User: What surface of the target does this nanobody cover? The target is a bacterial tetratricopeptide repeat-containing protein, or possibly one domain of it.

Target sequence: MKAELYINKASMQIKKCDIDGAVCSMKKVIEMNDDKVSNVQAHCFLGEYYFVNQNYTLAKEHLDYILEQQEELENEYDDLLNDEIINANALMELISKYSLA

Starting nanobody: EVQVVESGGGLVQPGGSLRLSCAASGFDPDDKNIDFGWYRQAPGNQHERVAIISSGGSTRYPDSVKGRFTISRDNAKNTGYLQMNSLKSEDTAVYYCAAIRMGFNKKRYWGQGTQVTVSS

Predicted structure:
Amino acid sequence: MKAELYINKASMQIKKCDIDGAVCSMKKVIEMNDDKVSNVQAHCFLGEYYFVNQNYTLAKEHLDYILEQQEELENEYDDLLNDEIINANALMELISKYSLA
Amino acid sequence: EVQVVESGGGLVQPGGSLRLSCAASGFDPDDKNIDFGWYRQAPGNQHERVAIISSGGSTRYPDSVKGRFTISRDNAKNTGYLQMNSLKSEDTAVYYCAAIRMGFNKKRYWGQGTQVTVSS
């Protein structure tokens, strides 16, 4: 099963306010490890989710997935993943600035 | 089924101009968050991004084409355009359009390419 199907499922779950379901679906995307675009999208969602829910240790783990490869993503995927890179940087800066994790 | 079709390539002299078109079809009519990108590949080289335009009209260009190439779009026709001016032999390549679905399920949809040859 393609990771894209789980991203689609997560999108529908969010529209129905089933956030726990969307988290599970995004974890399956990461588990499948099918492609870079799907993985970055899932890690970005989970990083945002854990940040909003004040689990900064888990948020940082997901955001680090993106930021550790930021140069590659900017070079190859800035047409697709620019927002994810920007969001990951912003959230990680807040975590660092306020020593949240 | 999403389809992306390029047109407008050809042979042109140095200093000349060409306008490429990128017709996209098969997207959900309610999906307003579609970007267009133009890319090129010369034989033996990797792809180079040469222009990106967002659904809101923001544009980006690498230094190699800035000031010479202009990307635009016609949302009513679901079509992106690349105006290429002051063409140089170095611009010779196959030019590819991508329609880019933004949002939760991001994906590039590639055209098959159109040849641009700049030669005297």

Reply: It covers a patch of helices and an adjoining acidic loop, using CDR3, CDR2 and some framework residues. All structures and outcomes here are computed predictions, untested by experiment. Numbering runs sequentially along each chain and follows no antibody scheme.

User: In which direction do the binder mutations I52→Y and K107→N together push binding?

Reply: Downward, the predictions say. I52 in CDR2 rests against target D79, while K107 in CDR3 only grazes target E4 and L80. The variant cannot be placed reliably, and the two effects cannot be separated. The starting sequence remains the working design.

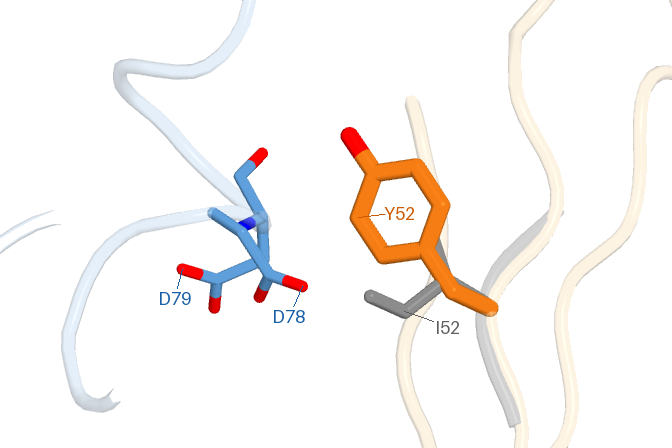
I52→Y overlaid on the earlier pose, with the old side chain gray, the new one orange, and target D78 and D79 blue. In every panel, a dashed line is a polar contact in that particular model; the discussion ignores those that don't recur across predictions.

User: Describe the binding consequence of N105→S with R108→G.

Reply: A steep predicted decline. In CDR3, N105 hydrogen-bonds to target E4 and N8, while R108 lies against target D79 and L80 and forms a salt bridge with D79. Glycine cannot supply that bridge, but with no dependable pose, either mutation could be responsible.

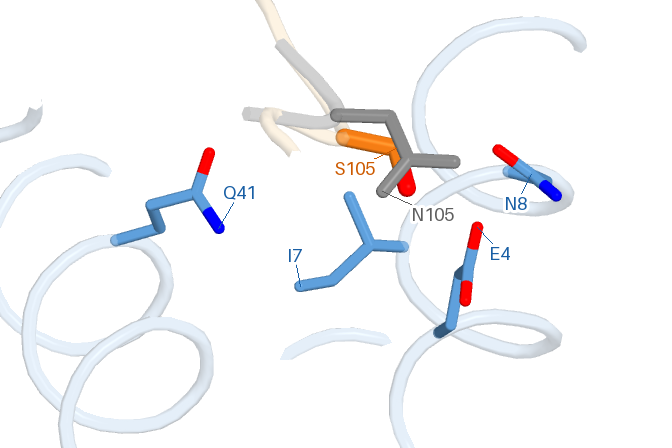
N105→S overlaid on the earlier pose, beside target E4, I7, N8 and Q41.

User: Does N105→Y with R108→H enhance binding?

Reply: No, it greatly reduces predicted binding. The same contacts are at stake, and the new arrangement is uncertain. Histidine, shorter and mostly uncharged, may replace arginine poorly beside target D79, though the bulky tyrosine could also contribute.

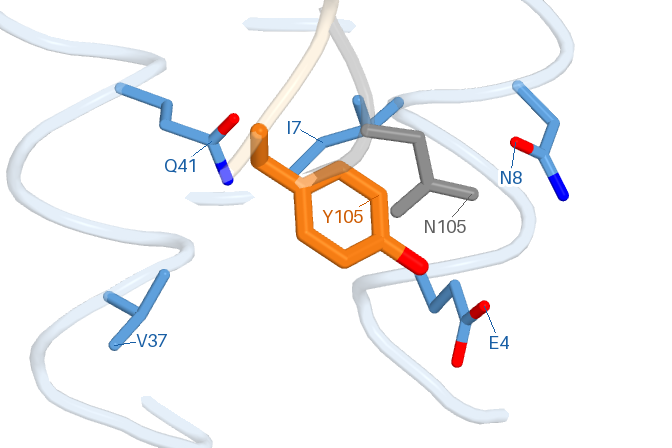
N105→Y overlaid on the earlier pose, near target E4, I7, N8, V37 and Q41.

User: If we make P29→F, do we lose affinity?

Reply: No, predicted affinity is about the same. Neither residue at this CDR1 position makes lasting contact with the target, which probably explains the tolerance. The working design keeps proline.

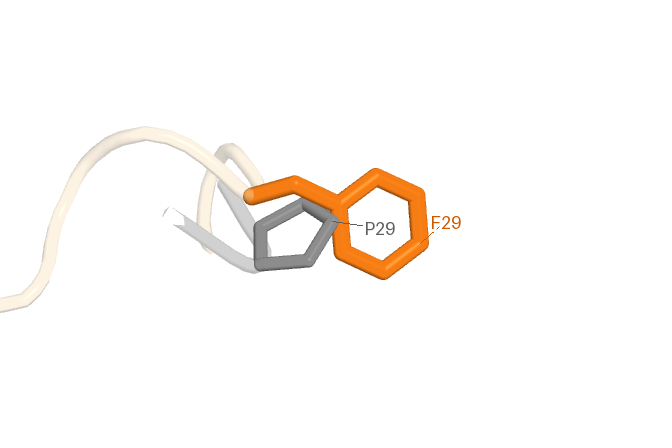
P29→F, with no target residue close enough to draw.

User: Does I100→L with F104→Y favour binding or disfavour it?

Reply: It strongly favours it in the predictions, and both CDR3 mutations enter the working design. Leucine sits against target D79 and L80, as isoleucine does. Tyrosine keeps phenylalanine's contacts with target S11 and I14 and adds a hydrogen bond from its backbone to target Q41. Meanwhile, binder R101 loses its salt bridge to target E4. The loop may fit better overall, but neither mutation can take the credit alone.

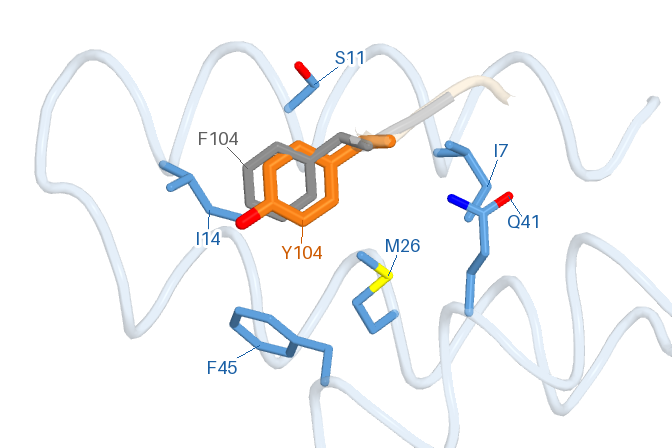
F104→Y among target I7, S11, I14, M26, Q41 and F45.

User: Should I expect R108→I to leave binding intact, or change it?

Reply: Expect a change, much for the worse. In the working design, R108 hydrogen-bonds to the backbone of target E76, pairs with D79 and leans on L80. Isoleucine gives no reliable pose, suggesting that hydrophobic contact alone cannot replace those polar interactions.

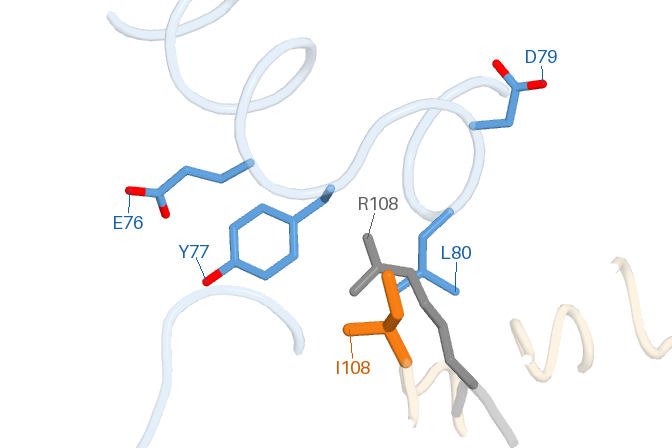
R108→I beside target E76, Y77, D79 and L80.

User: In which direction does Y104→S push binding?

Reply: Nowhere much; predicted binding stays put. Serine trades the ring's packing against target S11 and I14 for a hydrogen bond to S11 and keeps the backbone bond to Q41. Binder R101 also regains its bridge to target E4. The ring appears replaceable, though the working design retains tyrosine.

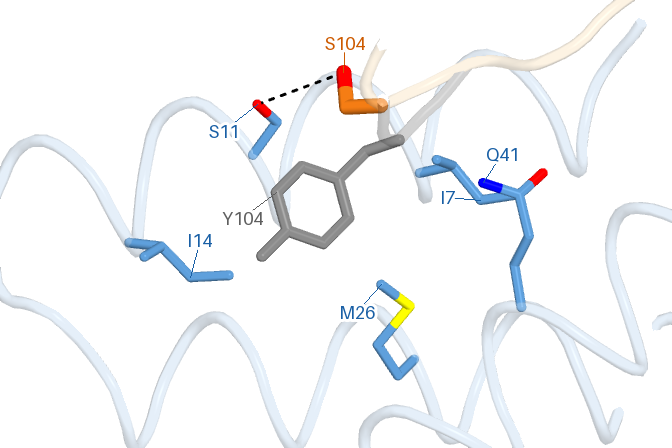
Y104→S among target I7, S11, I14, M26 and Q41.

User: Sum up the binding consequence of M102→Y.

Reply: A large computed decline. M102 in CDR3 nestles against target L80, and the tyrosine variant has no trustworthy placement. A rigid ring may not fit where flexible methionine does.

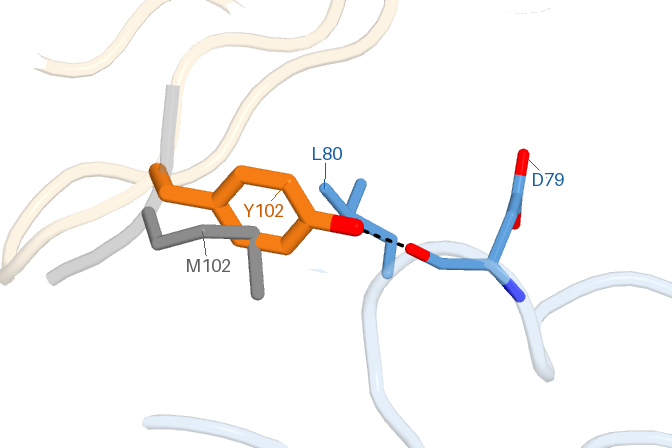
M102→Y beside target D79 and L80.

User: Does the variant with Y104→R and N105→Q enhance binding?

Reply: No, modelled binding falls sharply. Y104 touches target S11 and I14, and N105 hydrogen-bonds to target E4 and N8. Where their replacements sit is unclear, as is which one does the damage.

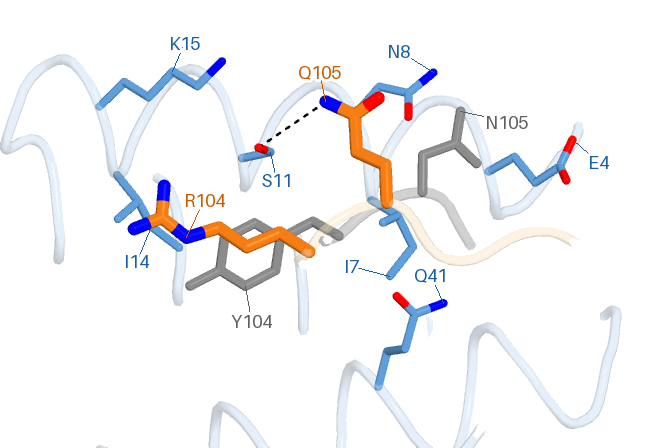
Y104→R and N105→Q near target E4, I7, N8, S11, I14, K15 and Q41.

User: If we make Y104→D, do we lose affinity?

Reply: Yes, predicted affinity falls. Like serine, aspartate hydrogen-bonds to target S11, but it loses the backbone bond to Q41. Elsewhere, binder Y39 shifts from target D79 to D78, and binder R60 gains a bridge to D79 while losing its bond to the D78 backbone. Since serine is tolerated, the negative charge is a likelier cause than the missing ring.

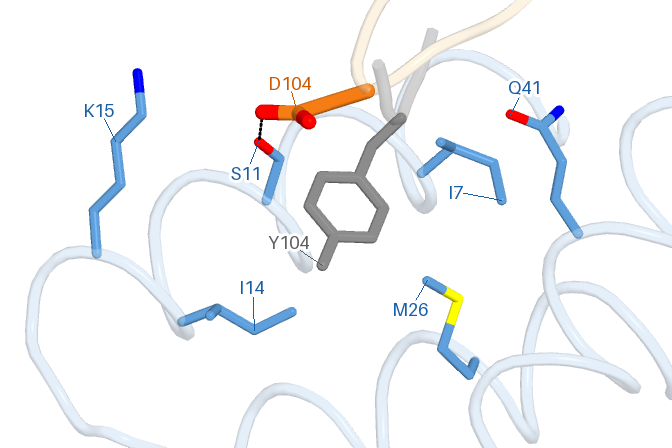
Y104→D among target I7, S11, I14, K15, M26 and Q41.

User: Does L100→V with K106→N favour binding or disfavour it?

Reply: It is predicted to disfavour it heavily. L100 rests on target D79 and L80. K106, also in CDR3, lies along target Q41 and L80, hydrogen-bonds to the L80 backbone and forms a salt bridge with E84. Both replacements are shorter and may not reach their partners, but the pose is uncertain and the blame cannot be divided.

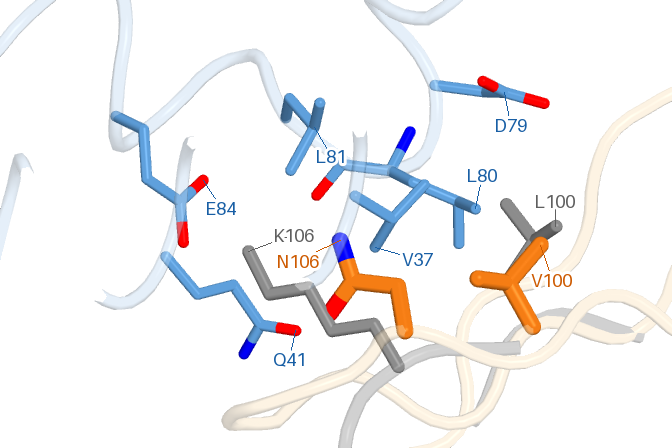
L100→V and K106→N overlaid on the earlier pose, near target Q41, D79, L80 and E84.

User: Should I expect K106→T alone to leave binding intact, or change it?

Reply: Expect it to become far weaker. No settled pose emerges, but threonine has neither lysine's reach nor its charge, so it probably cannot link target L80 and E84.

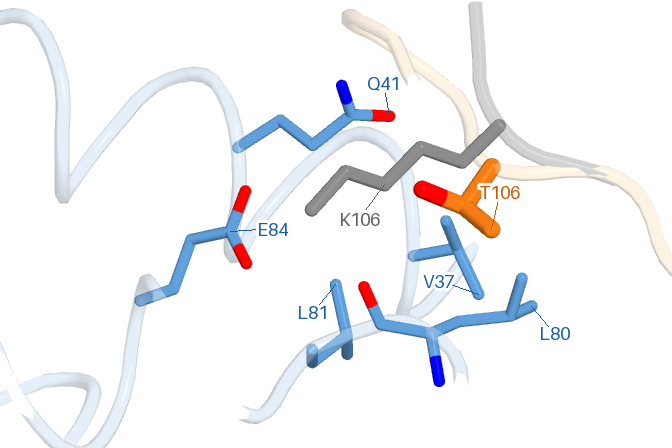
K106→T overlaid on the earlier pose, near target V37, Q41, L80, L81 and E84.

User: Which way does R108→Y push binding?

Reply: Far downward, as modelled, with no clear placement. Tyrosine is large and can hydrogen-bond, but cannot reproduce arginine's salt bridge to target D79. Every replacement tried here lacks a stable positive charge, a plausible common cause.

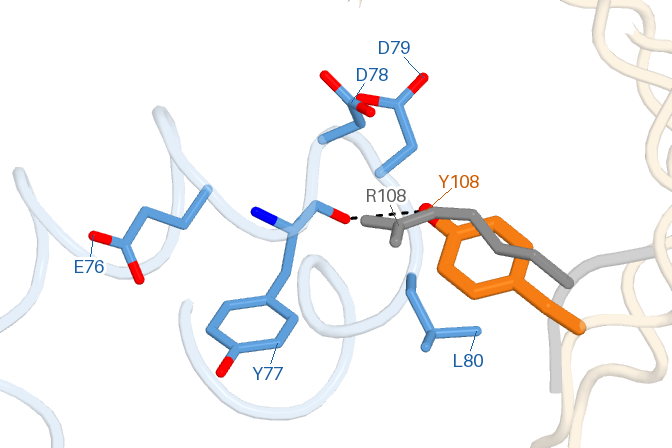
R108→Y beside target E76, Y77, D78, D79 and L80.

User: Briefly, what is the binding consequence of K107→I?

Reply: A severe predicted decline. K107 only brushes target L80 in the working design, and the variant's pose is unresolved, so the contacts do not explain it. Both isoleucine and the earlier asparagine remove a positive charge near an acidic surface, which might matter.

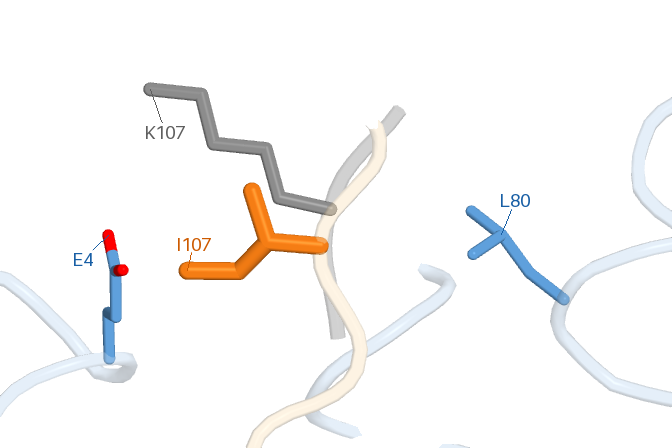
K107→I near target E4 and L80.

User: Does K106→L enhance binding?

Reply: No, computed binding is much reduced, and the variant cannot be positioned with confidence. Leucine offers a hydrocarbon surface but no amino group for target E84 or the L80 backbone. Together with threonine and asparagine, it suggests that this site needs lysine's charged tip.

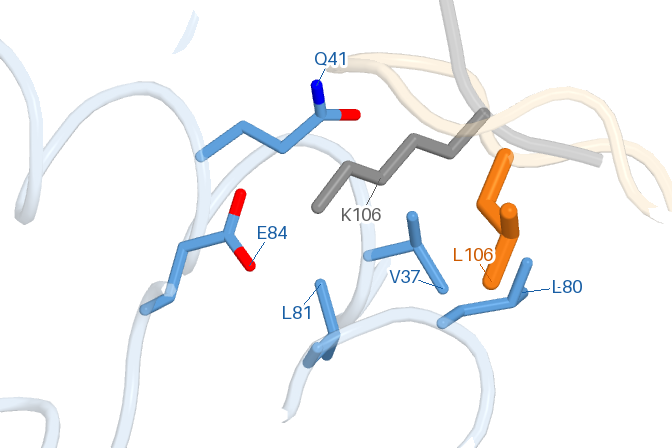
K106→L overlaid on the earlier pose, near target V37, Q41, L80, L81 and E84.

User: If we make L100→K, do we lose affinity?

Reply: Yes, predicted affinity drops a long way. Leucine fits against target D79 and L80, whereas lysine yields no reliable arrangement. Despite the nearby aspartate, this position seems to need nonpolar packing, perhaps because burying a charge is costly.

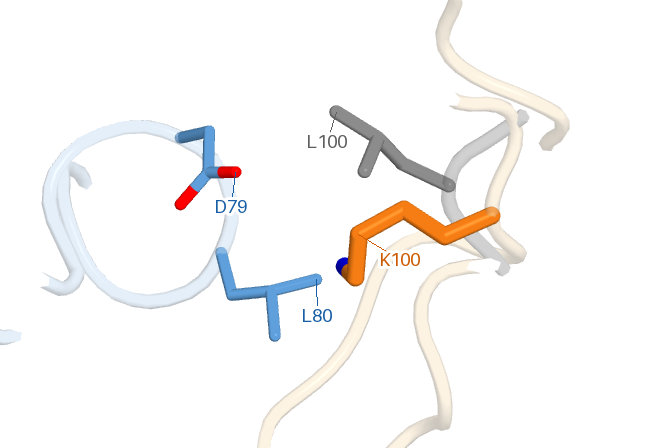
L100→K overlaid on the earlier pose, beside target D79 and L80.

User: Does N105→P favour binding or disfavour it?

Reply: It favours it in the predictions, and proline joins the working design. Asparagine's hydrogen bonds to target E4 and N8 give way to packing against E4, I7 and N8. Binder Y104 gains contact with target I7 and Q41, and the backbone bond to Q41 passes from Y104 to binder K106. Proline may hold CDR3 in a shape that suits these helices, and the asparagine's bonds appear dispensable.

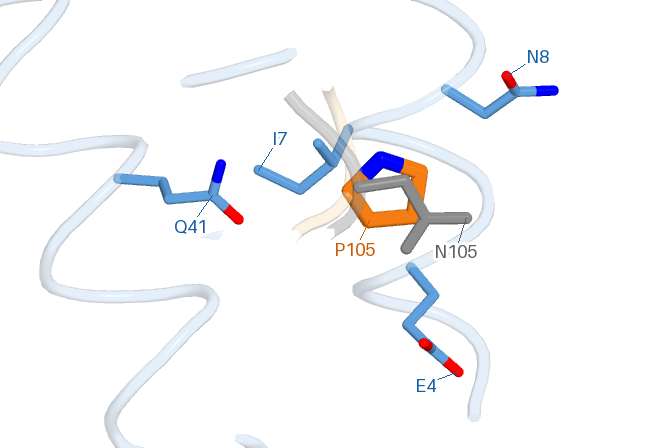
N105→P beside target E4, I7, N8 and Q41.

User: Should I expect R60→T to leave binding intact, or change it?

Reply: Expect a change for the worse. R60 in CDR2 holds target D78 through a salt bridge and a hydrogen bond to its backbone. Threonine makes no persistent contact, probably because it is short and uncharged, so arginine stays.

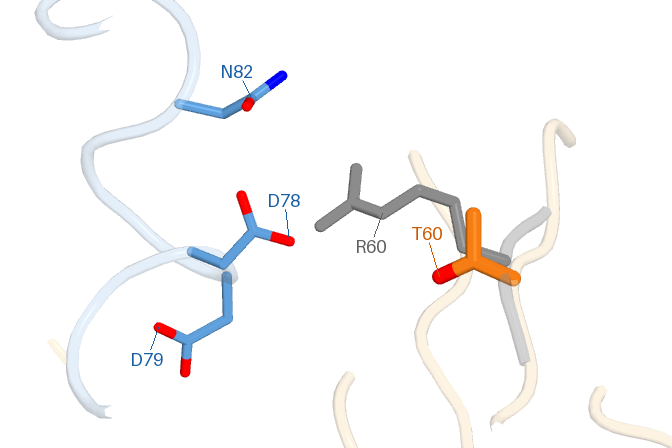
R60→T near target D78, D79 and N82.

User: Which design comes out best overall?

Reply: The one carrying I100→L, F104→Y and N105→P. Its predicted binding is far better than that of the starting nanobody, with moderate confidence in the modelled interface.

Its sequence: EVQVVESGGGLVQPGGSLRLSCAASGFDPDDKNIDFGWYRQAPGNQHERVAIISSGGSTRYPDSVKGRFTISRDNAKNTGYLQMNSLKSEDTAVYYCAALRMGYPKKRYWGQGTQVTVSS

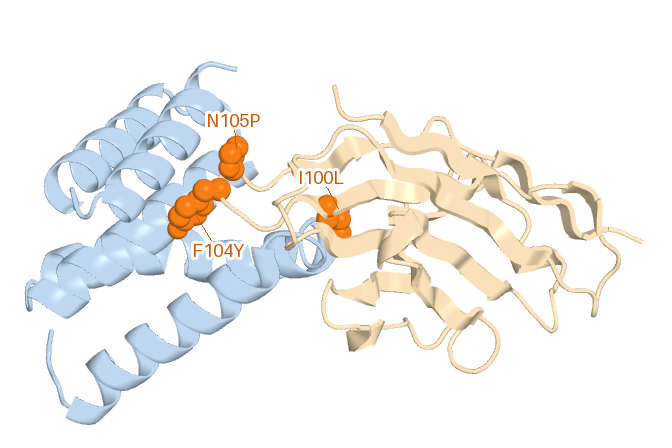
The whole final complex, with the target pale blue, the binder pale orange and side chains that differ from the start as orange spheres.

User: What does this target want from a binder?

Reply: The predictions favour long, positively charged side chains at specific acidic sites: binder R60 at target D78, R108 at target D79, and K106 at target E84. They also favour keeping binder K107, which pairs with target E4 in the final design. Around target D79 and L80, they prefer nonpolar packing from binder L100 and M102. Binder Y39, R49 and I52 also touch the acidic loop, though none is varied alone.

Against the helix bearing target E4, I7 and N8, proline is favoured at binder position 105. Position 104 accepts tyrosine or serine, at least beside N105.

The predictions argue against removing the positive charges at binder positions 60, 106, 107 and 108, and against lysine at 100, tyrosine at 102 or aspartate at 104.